Substitutions in a minibinder against a DUF7344 domain protein

The target was a DUF7344 domain-containing protein from Halobacteriales.

Target sequence: MSNEHAPTGGEGTATDAPPSAVNGRSIDIDGLFEVLADRHRRRVLEYLGGTDDGVAAFSELVEHVAESDGDSTDDHGRVEVDLHHNHLPKLDDENLVEYDSRSKTVRYRAGPAVGEWVEFARSYESGRRRQ

Starting binder sequence: SVRKKVRLLRHFLHFIPQLMIEIDPENRKWFKEQQKEHRKIMKEKDLKKKLRLQIRLAKKIYRFSKATGDKELARMVKKVLNMV

Predicted starting complex, target first:
């Protein structure tokens, strides 16, 4: 059972449909907390916060998240699949990032209203919390 | 509405113990106990009772954060408590 991270039972039923009116739901606090409960999603947000323009290549995120796990080198493949199919779509759905799977580029998109909560989680995740 | 507040606290009370278990090994056991308590609360069918129990749990986490000197956690829990 050592390698059993069951994918969270997210409700990703509308996977391919581009909605015509998606803006205006960027600030759903309970959705934000759901996003922040997952360690890999927090590591993604932490990495983006360390870049100058909030932009990262998908491969950079895979490397960062896999290094943070500390389990094994075959975790890169699992992390890559999970980020592409689950975490980045989830972050995109909540308007925290913009994931362009064609260019393999991820951009931080959280507005100021949710940024406080993201910054809180990010500071703990980066290990900058002091006694 | 009660339903919206229950949903907010469900996610918040999932998020905080999960985070603290990962980053605070000294208090990990305590947060695991709160996680178990929240799972019990979520079995409650009466939404108003569920909300009261969730608020009680959030207040317990607030008091714990004050007692351990975790000012940022205390601040964030207080902000959520002000929303409900």
């Amino acid at each position: 059972m050592s390698n059993e991270h069951a994918p969270t039972g997210g409700e990703g039923t509308a996977t391919d449909a581009p909605p015509s009116a998606v803006n205006g739901r960027s600030i759903d606090i309970d959705g934000l907390f759901e996003v922040l409960a997952d360690r890999h999603r927090r590591r993604v947000l932490e990495y983006l916060g360390g870049t100058d323009d909030g932009v990262a290549a998908f491969s950079e995120l895979v490397e960062h998240v896999a290094e943070s796990d500390g389990d094994s080198t075959d975790d890169h493949g699992r992390v890559e699949v999970d980020l592409h199919h689950n975490h980045l779509p989830k972050l995109d759905d909540e308007n925290l990032v913009e994931y362009d799977s064609r260019s393999k580029t991820v951009r931080y998109r959280a507005g100021p209203a949710v940024g406080e909560w993201v910054e809180f989680a990010r500071s703990y995740e980066s290990g900058r919390r002091r006694q | 509405s009660v339903r919206k507040k229950v949903r907010l606290l469900r996610h918040f009370l999932h998020f905080i113990p999960q985070l603290m278990i990962e980053i605070d090994p000294e208090n990990r056991k305590w947060f695991k106990e709160q996680q178990k308590e929240h799972r019990k609360i979520m079995k409650e069918k009466d939404l108003k009772k569920k909300l009261r129990l969730q608020i009680r749990l959030a207040k317990k986490i607030y008091r714990f954060s004050k007692a351990t000197g975790d000012k940022e956690l205390a601040r964030m829990v207080k902000k959520v408590l002000n929303m409900v």

None of these binders was made or tested; all structures and binding effects are computed predictions.

The first design applied H11R to the starting binder, the initial parent. His11, in binder helix 1, lay against target Asp30, Phe33 and Glu34 and hydrogen-bonded to the Asp30 backbone. The result was a loss in predicted affinity. Arg11 kept the hydrogen bond and formed salt bridges with both acidic residues, but left Phe33, while binder Arg7 lost its close fit against Asp30. The new charge pairs may not have made up for the lost packing.

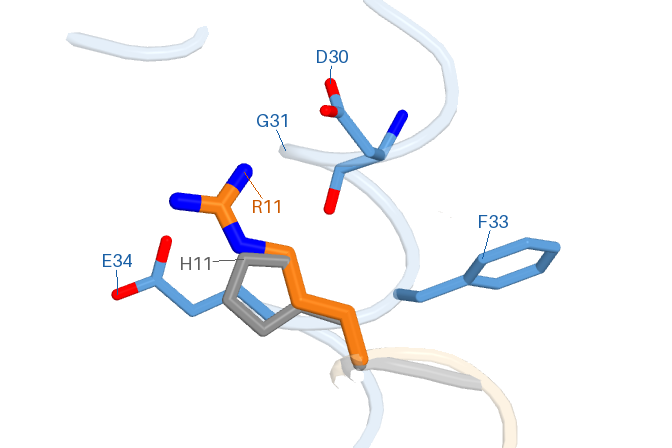
H11R near target Asp30, Phe33 and Glu34, with the old binder overlaid on the new pose, the old side chain in gray, the new one in orange and target residues in blue. These views use one predicted model apiece and draw its polar contacts as dashes; the discussion ignores those that don't recur across predictions.

R75K changed an arginine in helix 4 that formed a salt bridge with target Glu116. Predicted affinity for the variant went down. Lys75 found no lasting partner, and binder Phe15 and Ile16 both lost contact with target Phe120. Arginine's longer reach and broad charged tip probably suited Glu116 better than lysine did.

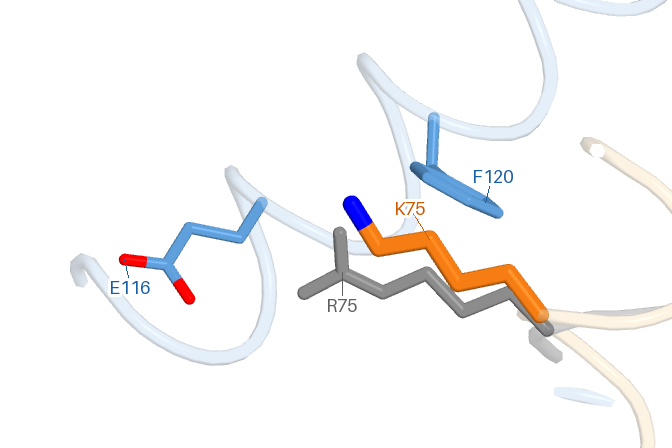
R75K beside target Glu116 and Phe120.

I16K replaced a helix 1 isoleucine that rested on target Phe120. Relative to the parent, it made a far poorer predicted binder. The complex could not be modelled reliably, so no new contacts could be assigned. A charged side chain was probably costly to bury against the aromatic ring.

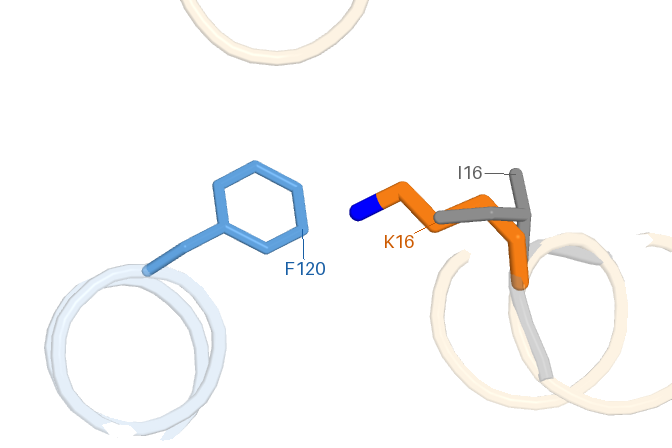
I16K near target Phe120, with the variant superimposed on the parent's pose.

I16F put an aromatic ring in place of the same isoleucine next to target Phe120. Modelled with the target, the variant appeared to bind more weakly. Phe16 met Trp117 instead, and the binder shifted, separating its Leu8 from target Phe33 and its Phe15 from target Leu36. Together with I16K, this suggested that the position needed a nonpolar side chain of modest size.

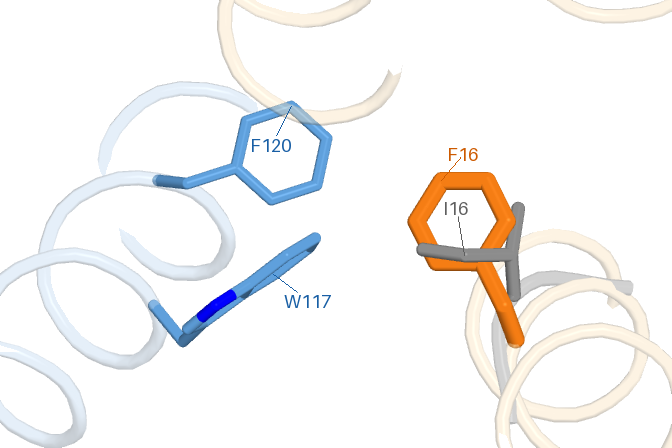
I16F with target Trp117 and Phe120, the old binder overlaid on the new pose.

F12L altered a helix 1 phenylalanine that touched target Phe33 and Trp117. It brought a large loss in predicted affinity, and no dependable binding arrangement emerged. Leucine, although hydrophobic, probably lacked the size and flat face needed to engage both target rings.

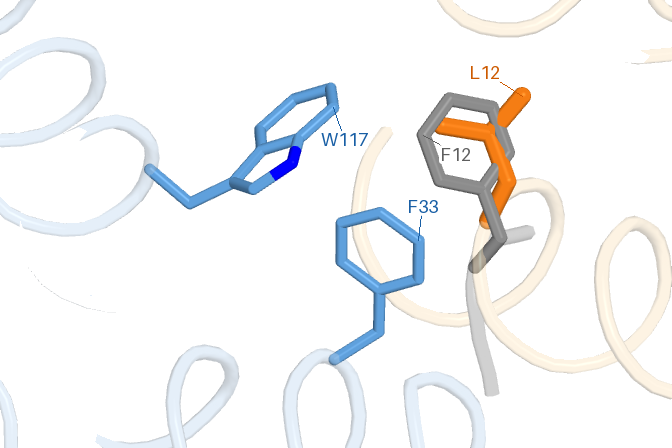
F12L alongside target Phe33 and Trp117.

A58L enlarged an alanine in helix 3 that had no persistent contact with the target. Predicted affinity stayed about the same. Leu58 also stayed clear of the target, which likely explained the indifference. The starting binder remained the parent.

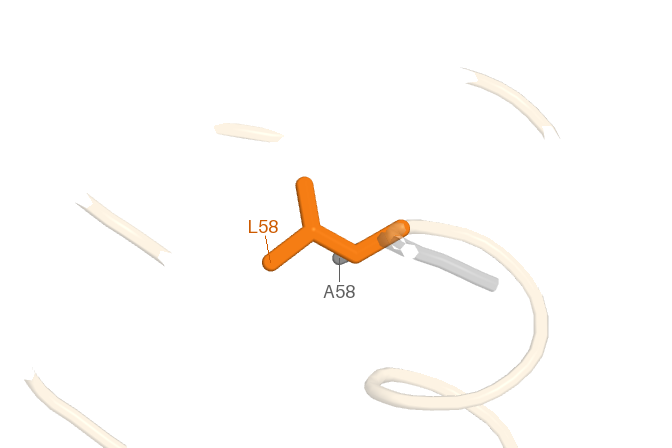
A58L, with no target residue near enough to show.

I23N replaced a helix 1 isoleucine that leaned on target Tyr124. Relative to the parent, it made a better predicted binder. Asn23 kept Tyr124 and also reached Glu125. Elsewhere, binder Phe15 gained target Trp117, binder Leu19 gained target Ala121, and the backbone of binder Leu73 hydrogen-bonded to Tyr124, although binder Lys79 left Trp117. A neutral amide plausibly suited this partly polar edge and let helix 1 settle more closely. The I23N variant became the parent.

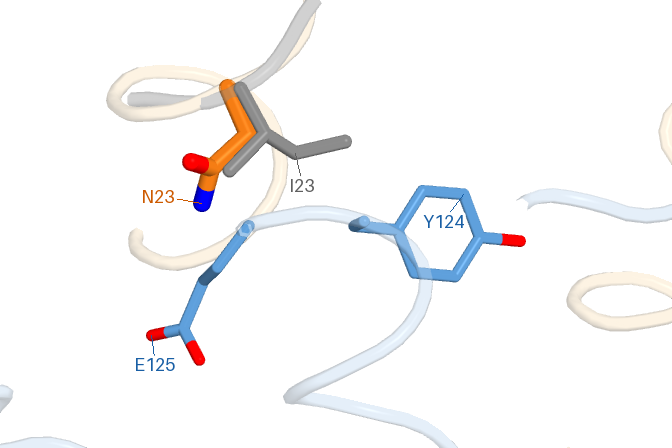
I23N beside target Tyr124 and Glu125, with the old binder overlaid on the new pose.

H11R was then tried on the new parent, where His11 touched target Phe33 and Glu34 and hydrogen-bonded to the Asp30 backbone. In the modelled complex, the variant seemed to bind about as well as the parent. Arg11 again formed salt bridges with Asp30 and Glu34, and this time retained Phe33, which may be why it did no harm. However, binder His14 lost target Ala37 and binder Phe15 lost target Ala121. The added charge pairs had helped in neither background, and His11 stayed.

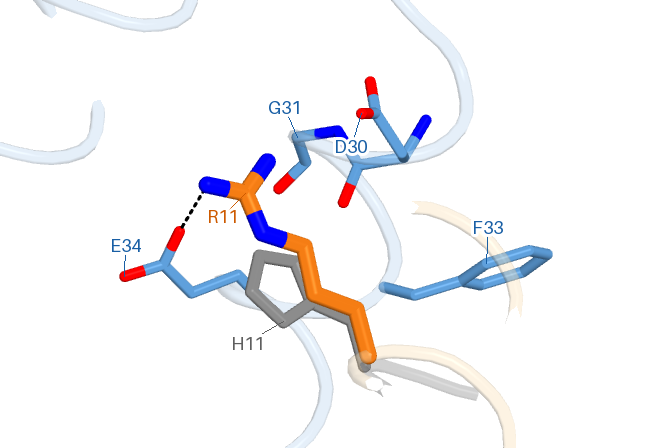
H11R in the I23N background, near target Asp30, Phe33 and Glu34.

F15Y added a hydroxyl to a helix 1 ring nestled among target Phe33, Leu36, Ala37, Trp117, Phe120 and Ala121. The outcome was a loss in predicted affinity. Tyr15 held only Phe33, Leu36 and Trp117, and binder His14 came away from Ala37. This nonpolar pocket probably offered the hydroxyl neither room nor a good partner.

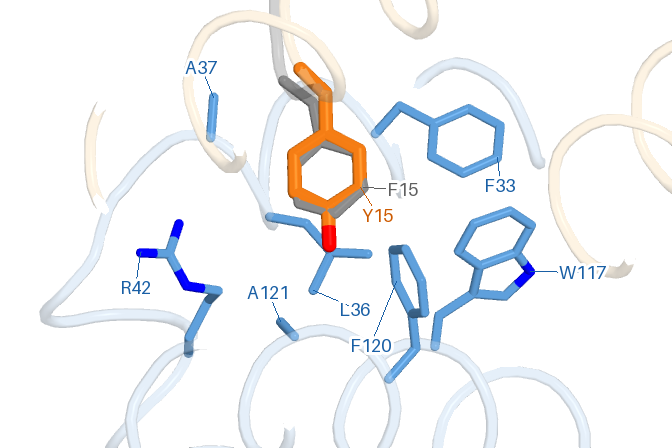
F15Y among target Phe33, Leu36, Ala37, Trp117, Phe120 and Ala121.

F15L exchanged that same enclosed phenylalanine for an aliphatic side chain. Predicted affinity fell. Leu15 reached only target Phe33 and Leu36, and binder His14 again lost Ala37. Leucine seemed too small to span the pocket, so phenylalanine apparently fit better than either a smaller or a more polar residue.

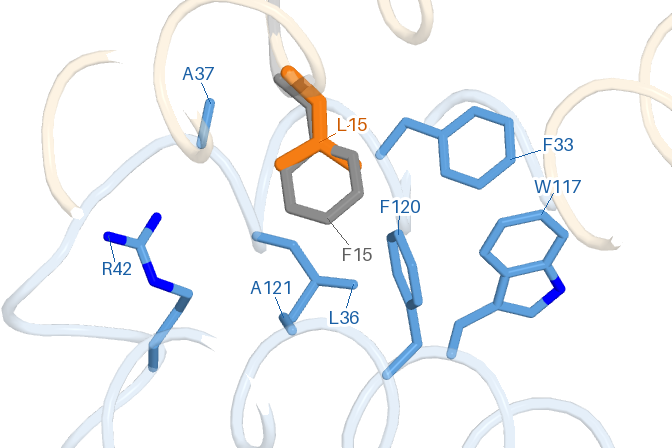
F15L among target Phe33, Leu36, Ala37, Trp117, Phe120 and Ala121.

E72S changed a helix 4 glutamate that touched target Phe120 and Arg130. Compared with the parent, it gave a roughly equivalent predicted binder. Ser72 kept Phe120 but not Arg130, and binder His14 lost target Ala37. The glutamate's length and charge seemed to contribute little, and the substitution was not kept.

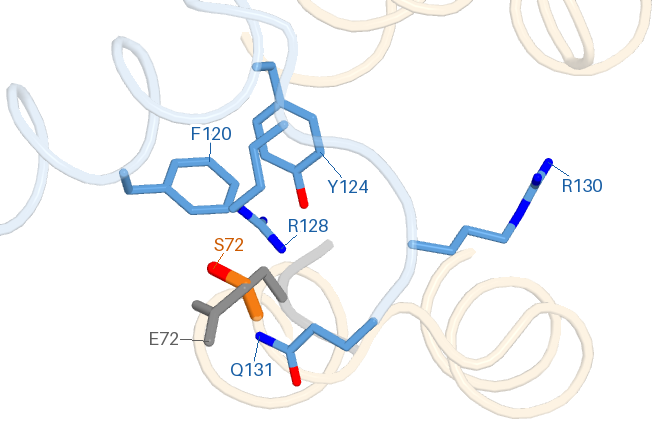
E72S near target Phe120, Tyr124 and Arg130.

M76F replaced a helix 4 methionine lying across target Glu116, Trp117 and Phe120. The modelled variant appeared to bind no differently. Phe76 covered the same residues, suggesting that either large nonpolar side chain could do the job. Met76 was retained.

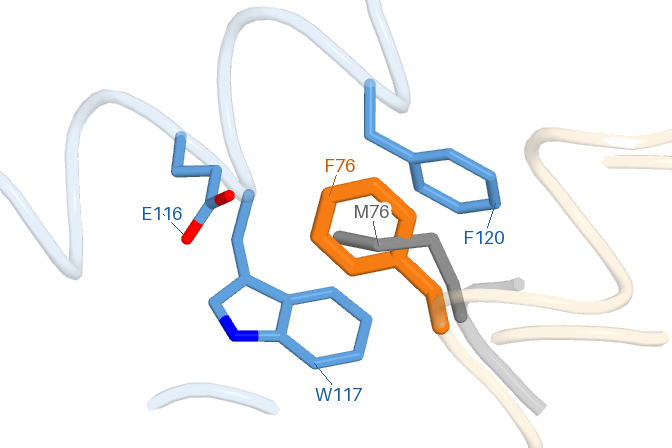
M76F against target Glu116, Trp117 and Phe120.

D46N removed the charge from a binder loop residue with no stable target contact. Predicted affinity came out level with the parent's. Asn46 made no lasting contact either, so the position was probably too remote to matter, and the parent was unchanged.

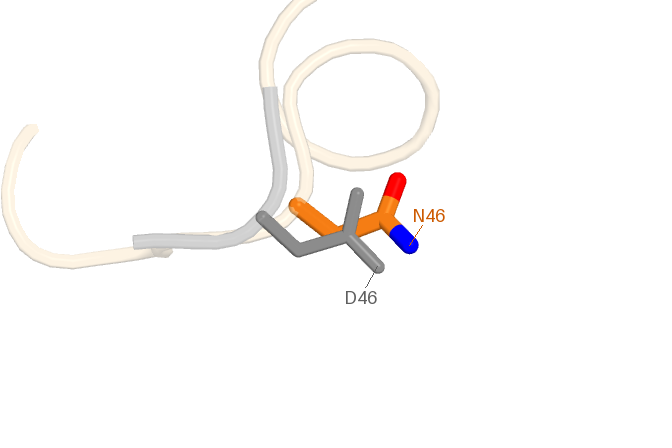
D46N, with no target residue close enough to appear.

F12Y added a hydroxyl to the binder ring that met target Phe33 and Trp117. Predicted affinity dropped sharply, and the binder could not be placed on the target with confidence. The hydroxyl may have been crowded or buried without a partner. Taken with F12L, this pointed to a need for both the shape and the nonpolar character of phenylalanine.

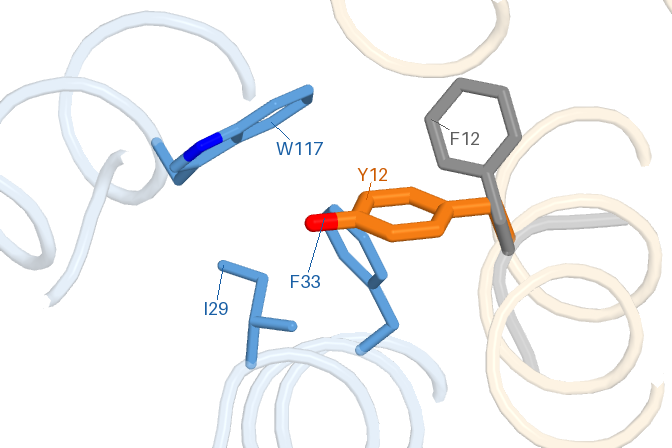
F12Y near target Ile29, Phe33 and Trp117, with the variant superimposed on the parent's pose.

L73A shortened a helix 4 leucine whose backbone hydrogen-bonded to target Tyr124. Against the parent, it made a comparable predicted binder. Ala73 touched target Phe120 in place of that bond, and binder Leu19 picked up Tyr124. These small exchanges may have balanced out. Leu73 was kept, though its bulk seemed dispensable.

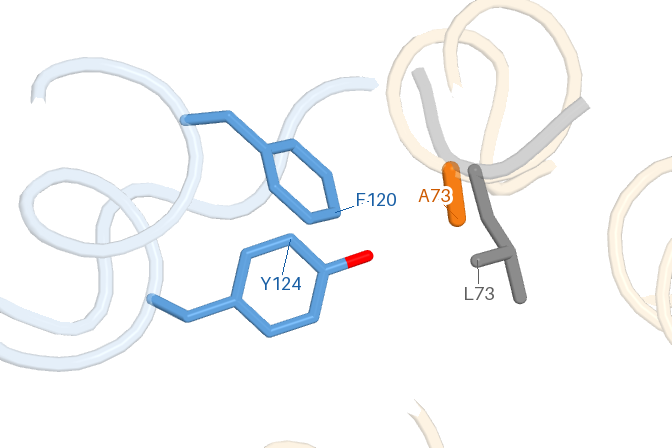
L73A beside target Phe120 and Tyr124.

E22D shortened a helix 1 glutamate that formed a salt bridge with target Arg42 but also sat near the like charge of target Glu125. Modelled in the complex, the variant appeared to bind more strongly. Asp22 kept the salt bridge, touched Arg39 and was no longer close to Glu125. Binder Asn23 now hydrogen-bonded to Glu125 and binder Leu19 reached Tyr124, while the Leu73 backbone bond was lost. The shorter acid probably preserved the attraction while easing the repulsion. I23N/E22D became the parent.

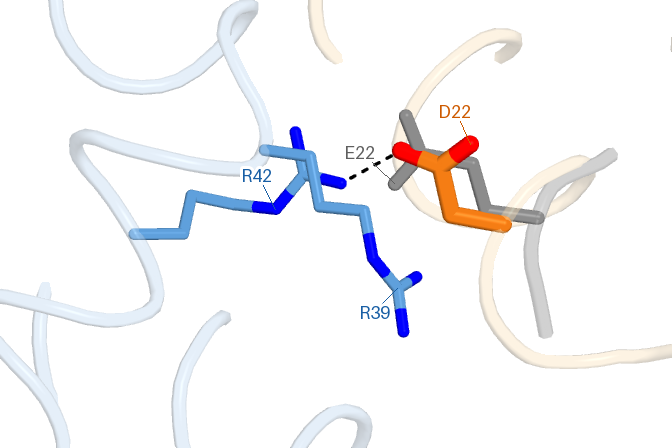
E22D next to target Arg39 and Arg42.

Q18Y replaced a helix 1 glutamine that only grazed target Ala37 and Arg42. The variant showed a large loss in predicted affinity. Tyr18 merely brushed Ala37, while binder His14 and Phe15 both lost that residue and binder Leu19 lost Arg42. The Leu73 backbone bond to target Tyr124 returned. The bulky ring may have propped helix 1 away from the target, although these contacts did not fully explain the size of the drop.

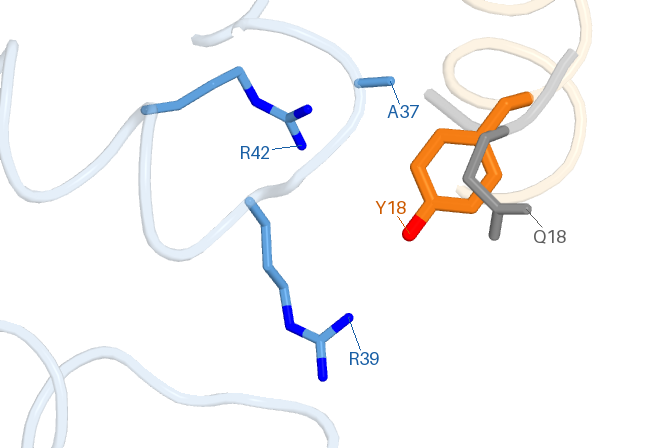
Q18Y near target Ala37, Arg39 and Arg42.

N23D put a negative charge on the binder residue that touched target Tyr124 and hydrogen-bonded to Glu125. Predicted affinity went down. Asp23 left both for a salt bridge with target Arg128, and the binder moved. Its Asp22 gained a salt bridge with target Arg129 but left Arg39, and its His14 and Phe15 lost Ala37. Aspartate cannot donate the amide's hydrogen bond and was probably repelled by Glu125, a cost the new salt bridges apparently did not cover.

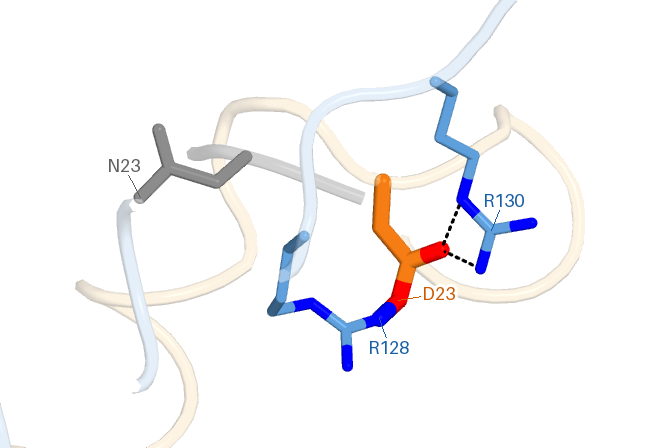
N23D with target Arg128 and Arg130, the old binder overlaid on the new pose.

The best design overall was I23N/E22D. It was predicted to bind far better than the starting binder, and its interface was modelled with confidence.

Final binder sequence: SVRKKVRLLRHFLHFIPQLMIDNDPENRKWFKEQQKEHRKIMKEKDLKKKLRLQIRLAKKIYRFSKATGDKELARMVKKVLNMV

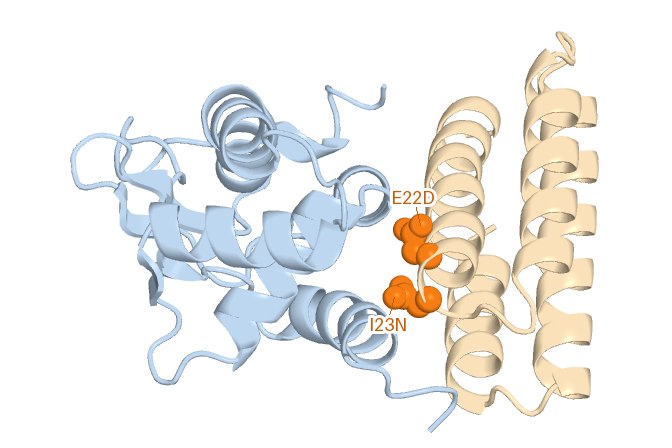
The whole final complex, with the target in pale blue, the binder in pale orange and the substituted side chains Asp22 and Asn23 as orange spheres.

For this target, the predictions favored a closely fitted hydrophobic core on the helical surface around Phe33, Leu36, Ala37, Trp117, Phe120 and Ala121. Binder helix 1 supplied most of it, with phenylalanine preferred to leucine or tyrosine at both 12 and 15, and isoleucine preferred to lysine or phenylalanine at 16. Binder Leu8, Leu19, Met20 and Val80 extended the nonpolar contact but were never varied. Helix 4 was more forgiving, accepting methionine or phenylalanine at 76 and small residues at 72 or 73.

At the rim, the predictions favored polar side chains of the right length and charge: aspartate at binder position 22 for target Arg42, neutral asparagine at 23 for target Glu125, and arginine at 75 for target Glu116. They argued against a charge or hydroxyl in the core, a bulky ring at 18 and an acid close to Glu125. Extra salt bridges, as with Arg11 and Asp23, brought no predicted gain when nearby packing was lost.